A phenylalanine flanked by two arginines marks one helix of the target, a PilZ domain-containing protein from Gammaproteobacteria, placing an aromatic ring between positive charges. Against it lies a 68-residue minibinder. All structures and binding effects here come from a prediction model, not from laboratory experiments.

Target sequence: MYPEQKVENRYFPRIRLSMKVDLIRRGQNIGSAVTQDLSLGGMALELEKPNLIPNDIVLLEVWIHGVVQTLRGFVIYTVKNKSGIMLIGMSKEATRAYFNFLRDMNIPLRMVLDKASH

Starting binder: MEKLSKEEVKELIKEELINTYEVFKEDYGDKFLKKFSEEKVEAFAETGDPEKRREFYRFLGEAFEAIQ

Backbone model:
């Protein structure tokens, strides 16, 4: 198992945000998950049921600013009901939407932390 | 959908890195290009290696931070 965070990115940190994700394979909804954290390149998921297998591809439907975005995930690991996902092969549109979403979530947190440091 | 081959995953990673880079280039222009050149992204994308992908995102974040 390889659960730990590898690289800290000051503008693209892992954001602890719980967000429902629908899992799609072969055009079918195979269940849902809730994010434990998000980063530009990946997600940590808590699965409704342990239905993801390492080295598989799954589509992830997420709501970003009122629009459903379809992200593509490569399953790095699954231990019980927890999976690590590498986001790969996304369109430019999905990439931009996801990046802007992460940036918007990160900016409010940074501003709060900066104020608290005084 | 069937499990993708190792080569298919590599191709998806290559595509991802190029698309991600182009989004940043389009949105941030010359400032970003001075910190993260096209030659460098092509070197990361050429391999399709998950380890190089992780390195790419680290450089991308560092480049973005530098232009803020």
């Amino acid at each position: 198992m390889y659960p730990e965070q590898k690289v800290e990115n000051r503008y693209f940190p892992r954001i602890r945000l719980s967000m429902k994700v629908d899992l799609i394979r072969r055009g079918q909804n195979i269940g849902s998950a809730v994010t434990q954290d998000l980063s530009l390149g990946g997600m940590a998921l808590e699965l409704e049921k342990p239905n993801l297998i390492p080295n598989d591809i799954v589509l992830l439907e997420v709501w970003i600013h009122g629009v459903v975005q379809t992200l593509r995930g490569f399953v790095i690991y699954t231990v019980k009901n927890k999976s690590g996902i590498m986001l790969i092969g996304m369109s430019k549109e999905a990439t931009r939407a996801y990046f802007n979403f992460l940036r918007d979530m990160n900016i409010p947190l940074r501003m709060v932390l900066d104020k608290a440091s005084h | 959908m069937e499990k993708l081959s190792k080569e298919e995953v590599k191709e998806l990673i290559k595509e991802e890195l190029i698309n991600t880079y182009e989004v940043f280039k389009e949105d941030y222009g010359d400032k970003f290009l001075k910190k993260f050149s096209e030659e460098k992204v092509e070197a990361f994308a050429e391999t399709g290696d998950p380890e190089k992908r992780r390195e790419f995102y680290r450089f991308l974040g560092e480049a973005f931070e530098a232009i803020q």

The binder's first helix runs from the target's Ile88 along the helix bearing Lys92, Arg96, Phe99 and Arg103. Its fourth helix faces target loops containing Tyr11, Phe12, Leu40 and Gly41. Each mutant changes the binder and is compared with the template, the best design so far.

We begin with p.Met1Trp, p.Arg53Leu and p.Gly61Leu. Terminal Met1 rests on the target's Arg26. In the fourth helix, Arg53 hydrogen-bonds to the backbone of target Gly41 and Leu87 and packs against Gly41 and Met86, while Gly61 grazes target Asn9 and Phe12. The result is a large predicted loss, with no reliable placement of the binder. Leucine cannot make arginine's side-chain hydrogen bonds, though added bulk at either other position could also matter.

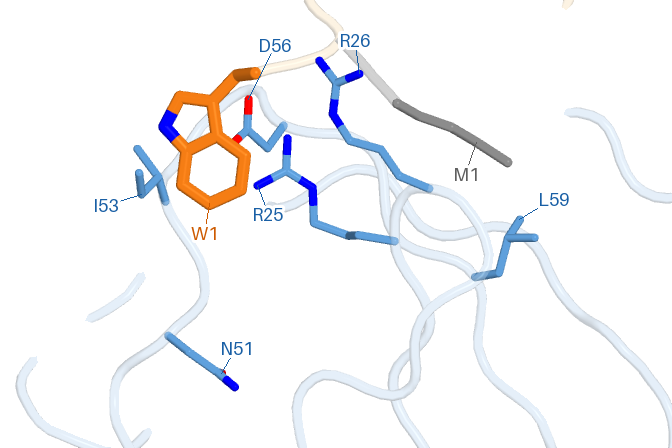
The p.Met1Trp change laid onto the template's pose near target Arg25, Arg26 and Asp56, with the old side chain gray, the new one orange and target residues blue. In every panel, a dashed line is a polar contact in that particular model; the text follows the consensus of the predictions, so the two can differ.

The next mutant combines p.Arg53Gln, at that backbone-binding arginine, with p.Tyr57Trp, one turn along, where tyrosine lies against target Leu40 and Gly41. It is strongly disfavored by the calculation, and its pose is again uncertain. Glutamine may be too short, or tryptophan too wide.

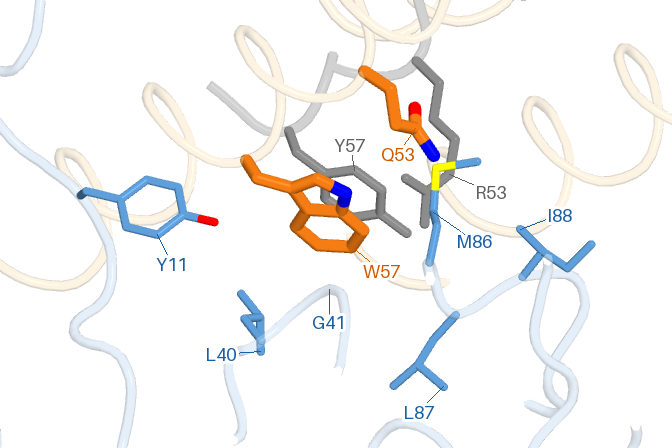
Changes p.Arg53Gln and p.Tyr57Trp with target Leu40, Gly41, Met86 and Leu87.

Now take p.Asp27Ser, p.Arg53Lys and p.Arg58Ala. Asp27, in the first helix, forms a salt bridge with target Arg96; Arg53 holds the target backbone; Arg58 touches target Val7. Predicted binding is weaker, with no dependable pose to inspect. Lysine keeps the charge but lacks arginine's branched array of hydrogen-bond donors. That may matter, although Arg53 is never changed alone.

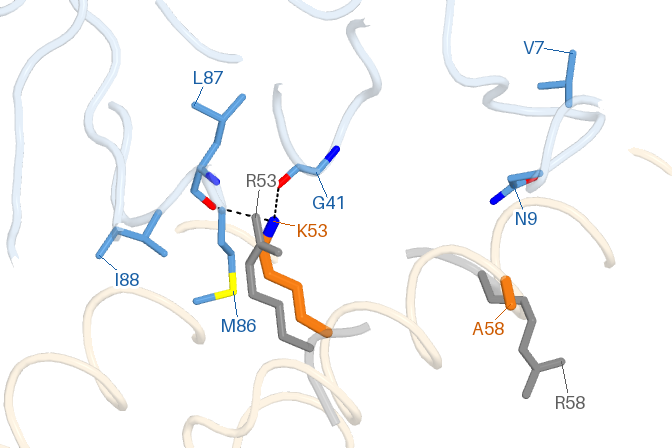
Changes p.Arg53Lys and p.Arg58Ala with target Val7, Gly41, Met86 and Leu87.

With p.Ile13Leu and p.Glu62Ser we reach two light contacts: Ile13, in the first helix, brushes target Met86 and Ile88, and Glu62, in the fourth, brushes Asn9. This mutant scores below the template. Leucine grazes only Ile88 and serine has no lasting partner, differences too small to explain the result.

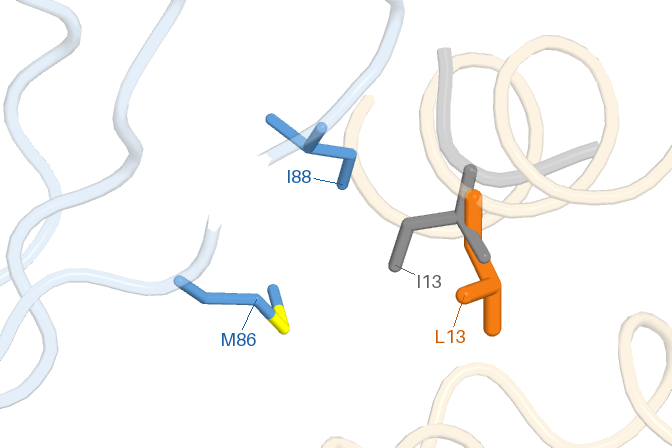
The p.Ile13Leu change beside target Met86 and Ile88.

In the terminal loop, p.Met1Glu and p.Glu2Gly replace residues that respectively pack against and skim the target's Arg26. Here there is a predicted gain, and both changes enter the template. Glu1 forms a salt bridge with Arg26, and Gly2 lightly meets target Arg26, Asn55 and Asp56, although the binder's Glu22 loses its bridge to Lys92. Moving the negative charge plausibly suits the arginine, but glycine's flexibility may contribute too.

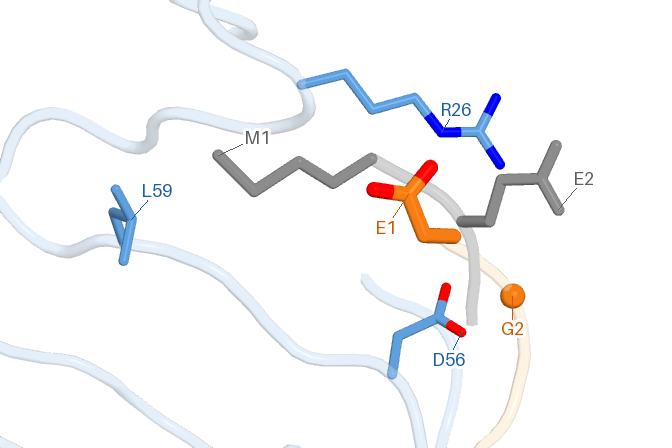
Changes p.Met1Glu and p.Glu2Gly near target Arg26, Asp56 and Leu59.

Consider p.Ile13Val with p.Asp27Asn. Ile13 now packs against target Met86, and Asp27 pairs with Arg96. Predicted binding is sharply reduced. The smaller valine only grazes Ile88, while Asn27 leaves Arg96 to touch Phe99 and hydrogen-bond to Arg103. The binder's Glu26 also loses its bridge to target Lys92. A neutral amide seems a poor substitute for an acid on this basic helix, though lost packing at position 13 may share the blame.

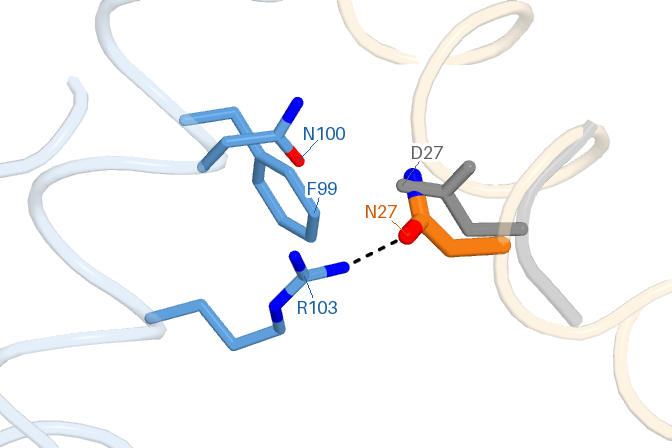
The p.Asp27Asn change, with the old binder laid onto the new pose, near target Phe99, Asn100 and Arg103.

The pair p.Tyr57Glu and p.Gln68Glu introduces acids. Tyr57 covers target Leu40 and Gly41 and hydrogen-bonds through its backbone to Asn9; terminal Gln68 leans on target Tyr11. The mutant scores far below the template. Glu57 still touches Leu40 and bonds to the Gly41 backbone, but the binder's Arg53 loses its own bond there, and Glu68 leaves Tyr11. A carboxylate probably covers this nonpolar patch less well than a ring.

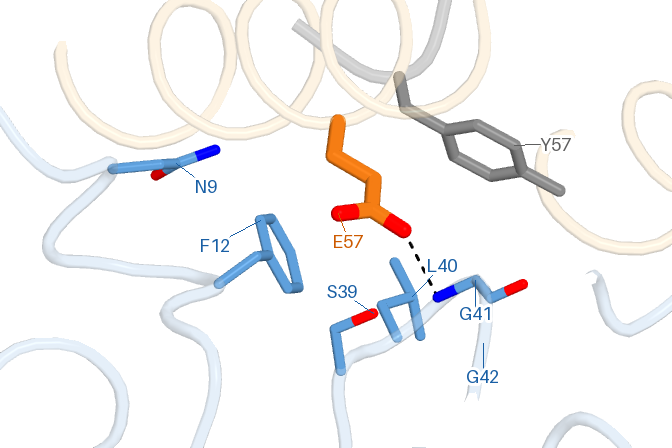
The p.Tyr57Glu change among target Asn9, Phe12, Leu40 and Gly41.

Next come p.Asn19Thr, p.Pro50Ile and p.Glu62Lys. Asn19, in the first helix, hydrogen-bonds to the backbone of target Met90 and packs against Lys92; Pro50 and Glu62, in the fourth, have no stable target partners. The calculation favors this mutant, which becomes the template. Thr19 keeps the packing without the hydrogen bond, Ile50 stays clear of the target, and Lys62 makes a salt bridge with target Glu8. The charge reversal is one plausible cause, and an effect of replacing proline on the helix is another.

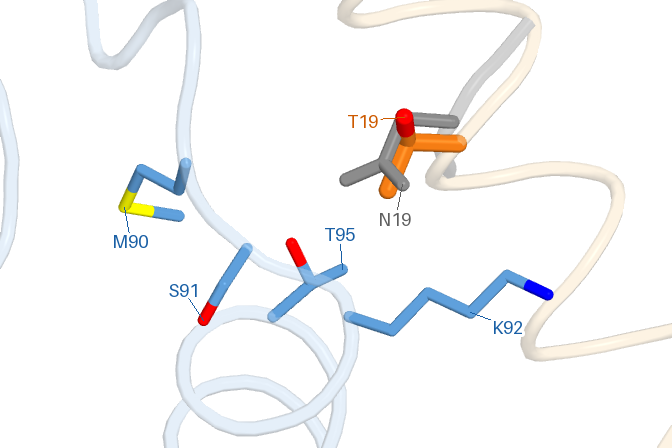
The p.Asn19Thr change near target Met90, Ser91, Lys92 and Thr95.

The changes p.Glu1Met and p.Asp27Tyr replace acids paired with target Arg26 and Arg96, respectively. A predicted loss follows. Met1 only skims Arg25 and Arg26, while Tyr27 packs against Arg96 and Phe99 and hydrogen-bonds to Asn100. The binder's Phe64 also loses touch with Phe99. The new packing apparently fails to repay the lost charge pairing.

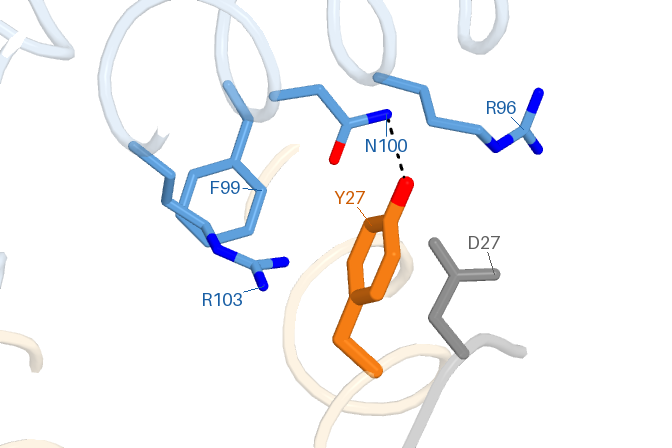
The p.Asp27Tyr change with target Arg96, Phe99, Asn100 and Arg103.

Now examine p.Glu16Gln and p.Phe64Tyr. Glu16, in the first helix, rests on target Ile88, and Phe64, in the fourth, sits among target Tyr11, Phe12, Phe99 and Arg103. Predicted binding is stronger, and both changes are carried forward. Gln16 adds packing against Met90 and hydrogen-bonds to Thr95 and the backbone of Gly89 and Met90. Tyr64 keeps its aromatic neighbors but not Arg103, and the binder's Arg53 gives up its bond to Leu87. Unlike a carboxylate, an amide can donate hydrogen bonds as well as accept them, making Gln16 the likelier, though unproven, source of the gain.

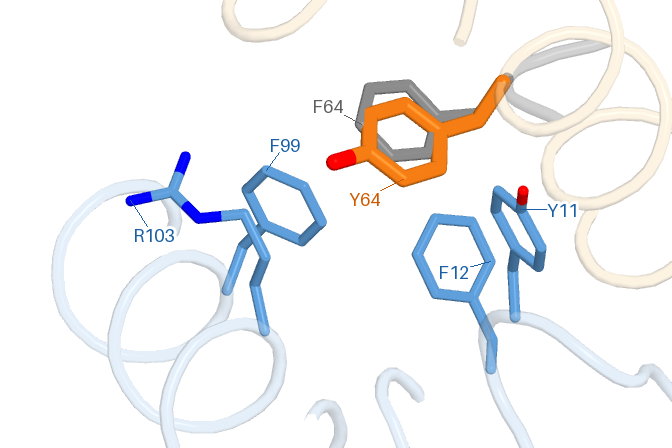
The p.Phe64Tyr change among target Tyr11, Phe12, Phe99 and Arg103.

In the fourth helix, p.Arg58Lys replaces a residue that now just brushes target Glu8 and Asn9, and p.Phe59Tyr one with no persistent target contact. Predicted binding is essentially unchanged, so the template stays. Lys58 grazes Asn9 and Tyr59 finds no partner, as might be expected of conservative changes at the margin.

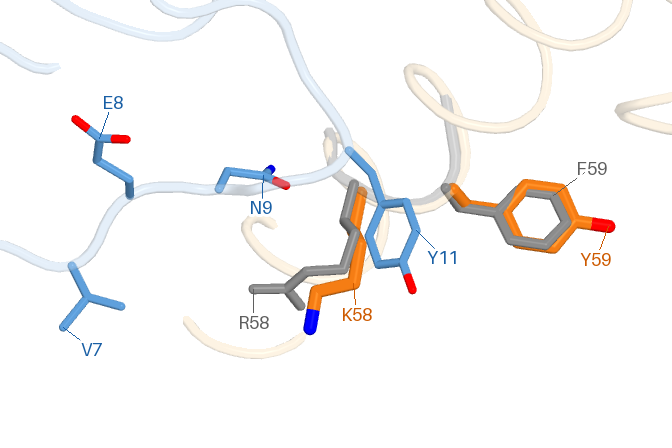
Changes p.Arg58Lys and p.Phe59Tyr near target Val7, Glu8, Asn9 and Tyr11.

With p.Glu26Asp and p.Asp27Glu, neighboring acids trade lengths. Glu26 bridges to target Lys92 and Arg96, and Asp27 to Arg96. The mutant scores about level with the template and is not adopted. Asp26 reaches only Lys92, whereas Glu27 reaches both Arg96 and Arg103. These long, flexible target side chains seem to care more about charge than exact reach.

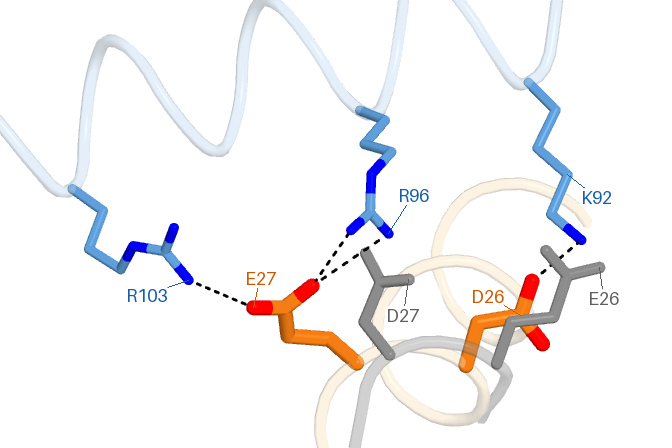
Changes p.Glu26Asp and p.Asp27Glu facing target Lys92, Arg96 and Arg103.

Another mutant joins p.Glu26Asp, at the acid spanning target Lys92 and Arg96, to p.Tyr57Phe, at the ring over Leu40 and Gly41. The calculation shows no clear preference, and the template is retained. Asp26 again pairs with Lys92 alone. Phe57 preserves the packing, although the backbone bond to target Asn9 disappears. The hydroxyl appears dispensable when the ring remains.

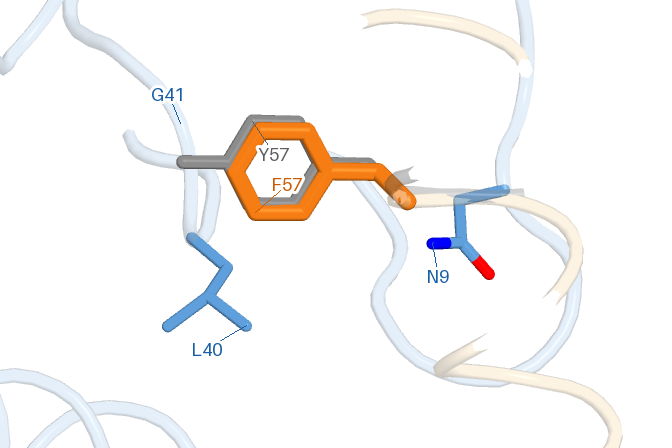
The p.Tyr57Phe change beside target Asn9, Leu40 and Gly41.

Turn to p.Tyr28Val and p.Tyr57Lys. Tyr28, in the first helix, packs against target Phe99 and hydrogen-bonds to Arg103, while Tyr57 covers Leu40 and Gly41. Predicted binding is much weaker. The binder shifts: Val28 makes no lasting contact, Lys57 moves to target Tyr11, and Asp27 parts from Arg96. The rings probably help seat both helices, though their roles cannot be separated here.

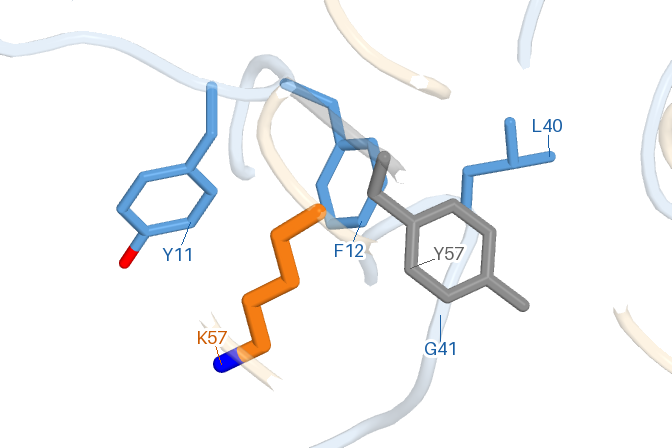
The p.Tyr57Lys change near target Tyr11, Phe12, Leu40 and Gly41.

In p.Glu1Gln with p.Tyr28Asp, the terminal glutamate being replaced now only grazes target Arg26 and Ile57, and the tyrosine engages Phe99 and Arg103. The predicted loss is large. Gln1 still skims Arg26, but Asp28 has no stable partner, the pose moves, and the binder's Glu26 loses its bridges to Lys92 and Arg96. Even beside an arginine, a short acid seems unable to replace a ring that reaches Phe99.

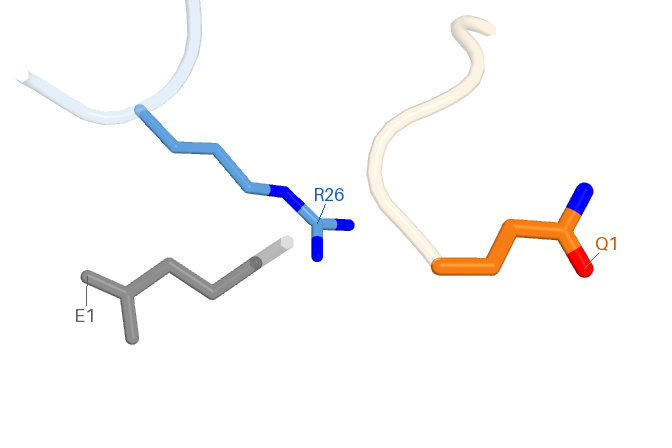
The p.Glu1Gln change beside target Arg26, with the old binder laid onto the new pose.

Take p.Ile13Tyr, p.Glu22Ile and p.Tyr64Lys together. Ile13 packs against target Met86, Glu22 bridges to Lys92, and Tyr64 lies among Tyr11, Phe12 and Phe99. This combination is heavily disfavored by the calculation. Tyr13 still meets Met86, but Ile22 hardly reaches Lys92, and Lys64 abandons Tyr11 and Phe12 to lie against Phe99 and the like-charged Arg103. The binder's Arg53 also lets go of Gly41. Breaking the aromatic cluster is a likely cause, alongside the lost salt bridge.

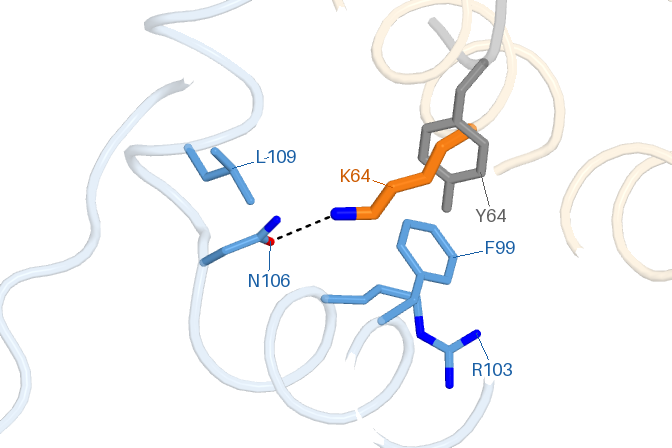
The p.Tyr64Lys change, with the old binder laid onto the new pose, near target Phe99, Arg103, Asn106 and Leu109.

The best design overall carries p.Met1Glu, p.Glu2Gly, p.Glu16Gln, p.Asn19Thr, p.Pro50Ile, p.Glu62Lys and p.Phe64Tyr. Its predicted binding is far stronger than that of the starting binder, and its interface is modelled with confidence, although the salt bridges from Glu1 and Lys62 do not persist.

Final binder: EGKLSKEEVKELIKEQLITTYEVFKEDYGDKFLKKFSEEKVEAFAETGDIEKRREFYRFLGKAYEAIQ

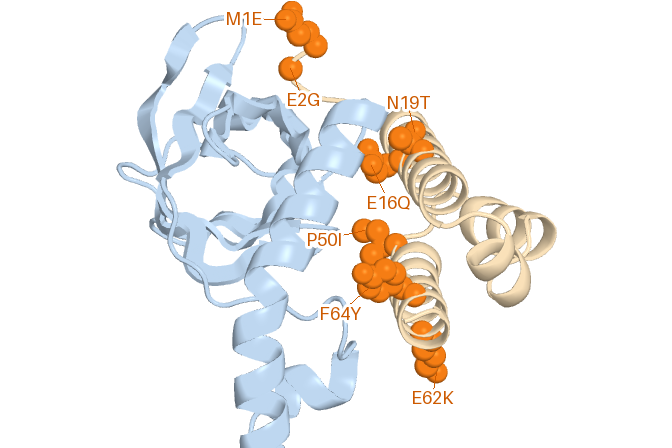
The final complex, with the target pale blue, the binder pale orange and side chains that differ from the start as orange spheres.

What does this target want? With the caution that every change is tested in company, the predictions favor aromatic rings at binder positions 28, 57 and 64: tyrosine at 28 against target Phe99, tyrosine or phenylalanine at 57 over Leu40 and Gly41, and tyrosine at 64 among Tyr11, Phe12 and Phe99. They favor Arg53 and Gln16 for hydrogen bonds to the target's backbone, and acids at binder positions 22, 26 and 27 facing Lys92 and Arg96, with either length tolerated when 26 and 27 trade places. The binder's Val9, Leu12 and Ile13 supply nonpolar packing against target Phe74, Ile88 and Met86, and Phe24 joins the aromatic cluster. The calculations disfavor mutants that replace Arg53 or Ile13, neutralize position 27, put tryptophan at 57, or exchange these interface rings for small or charged side chains.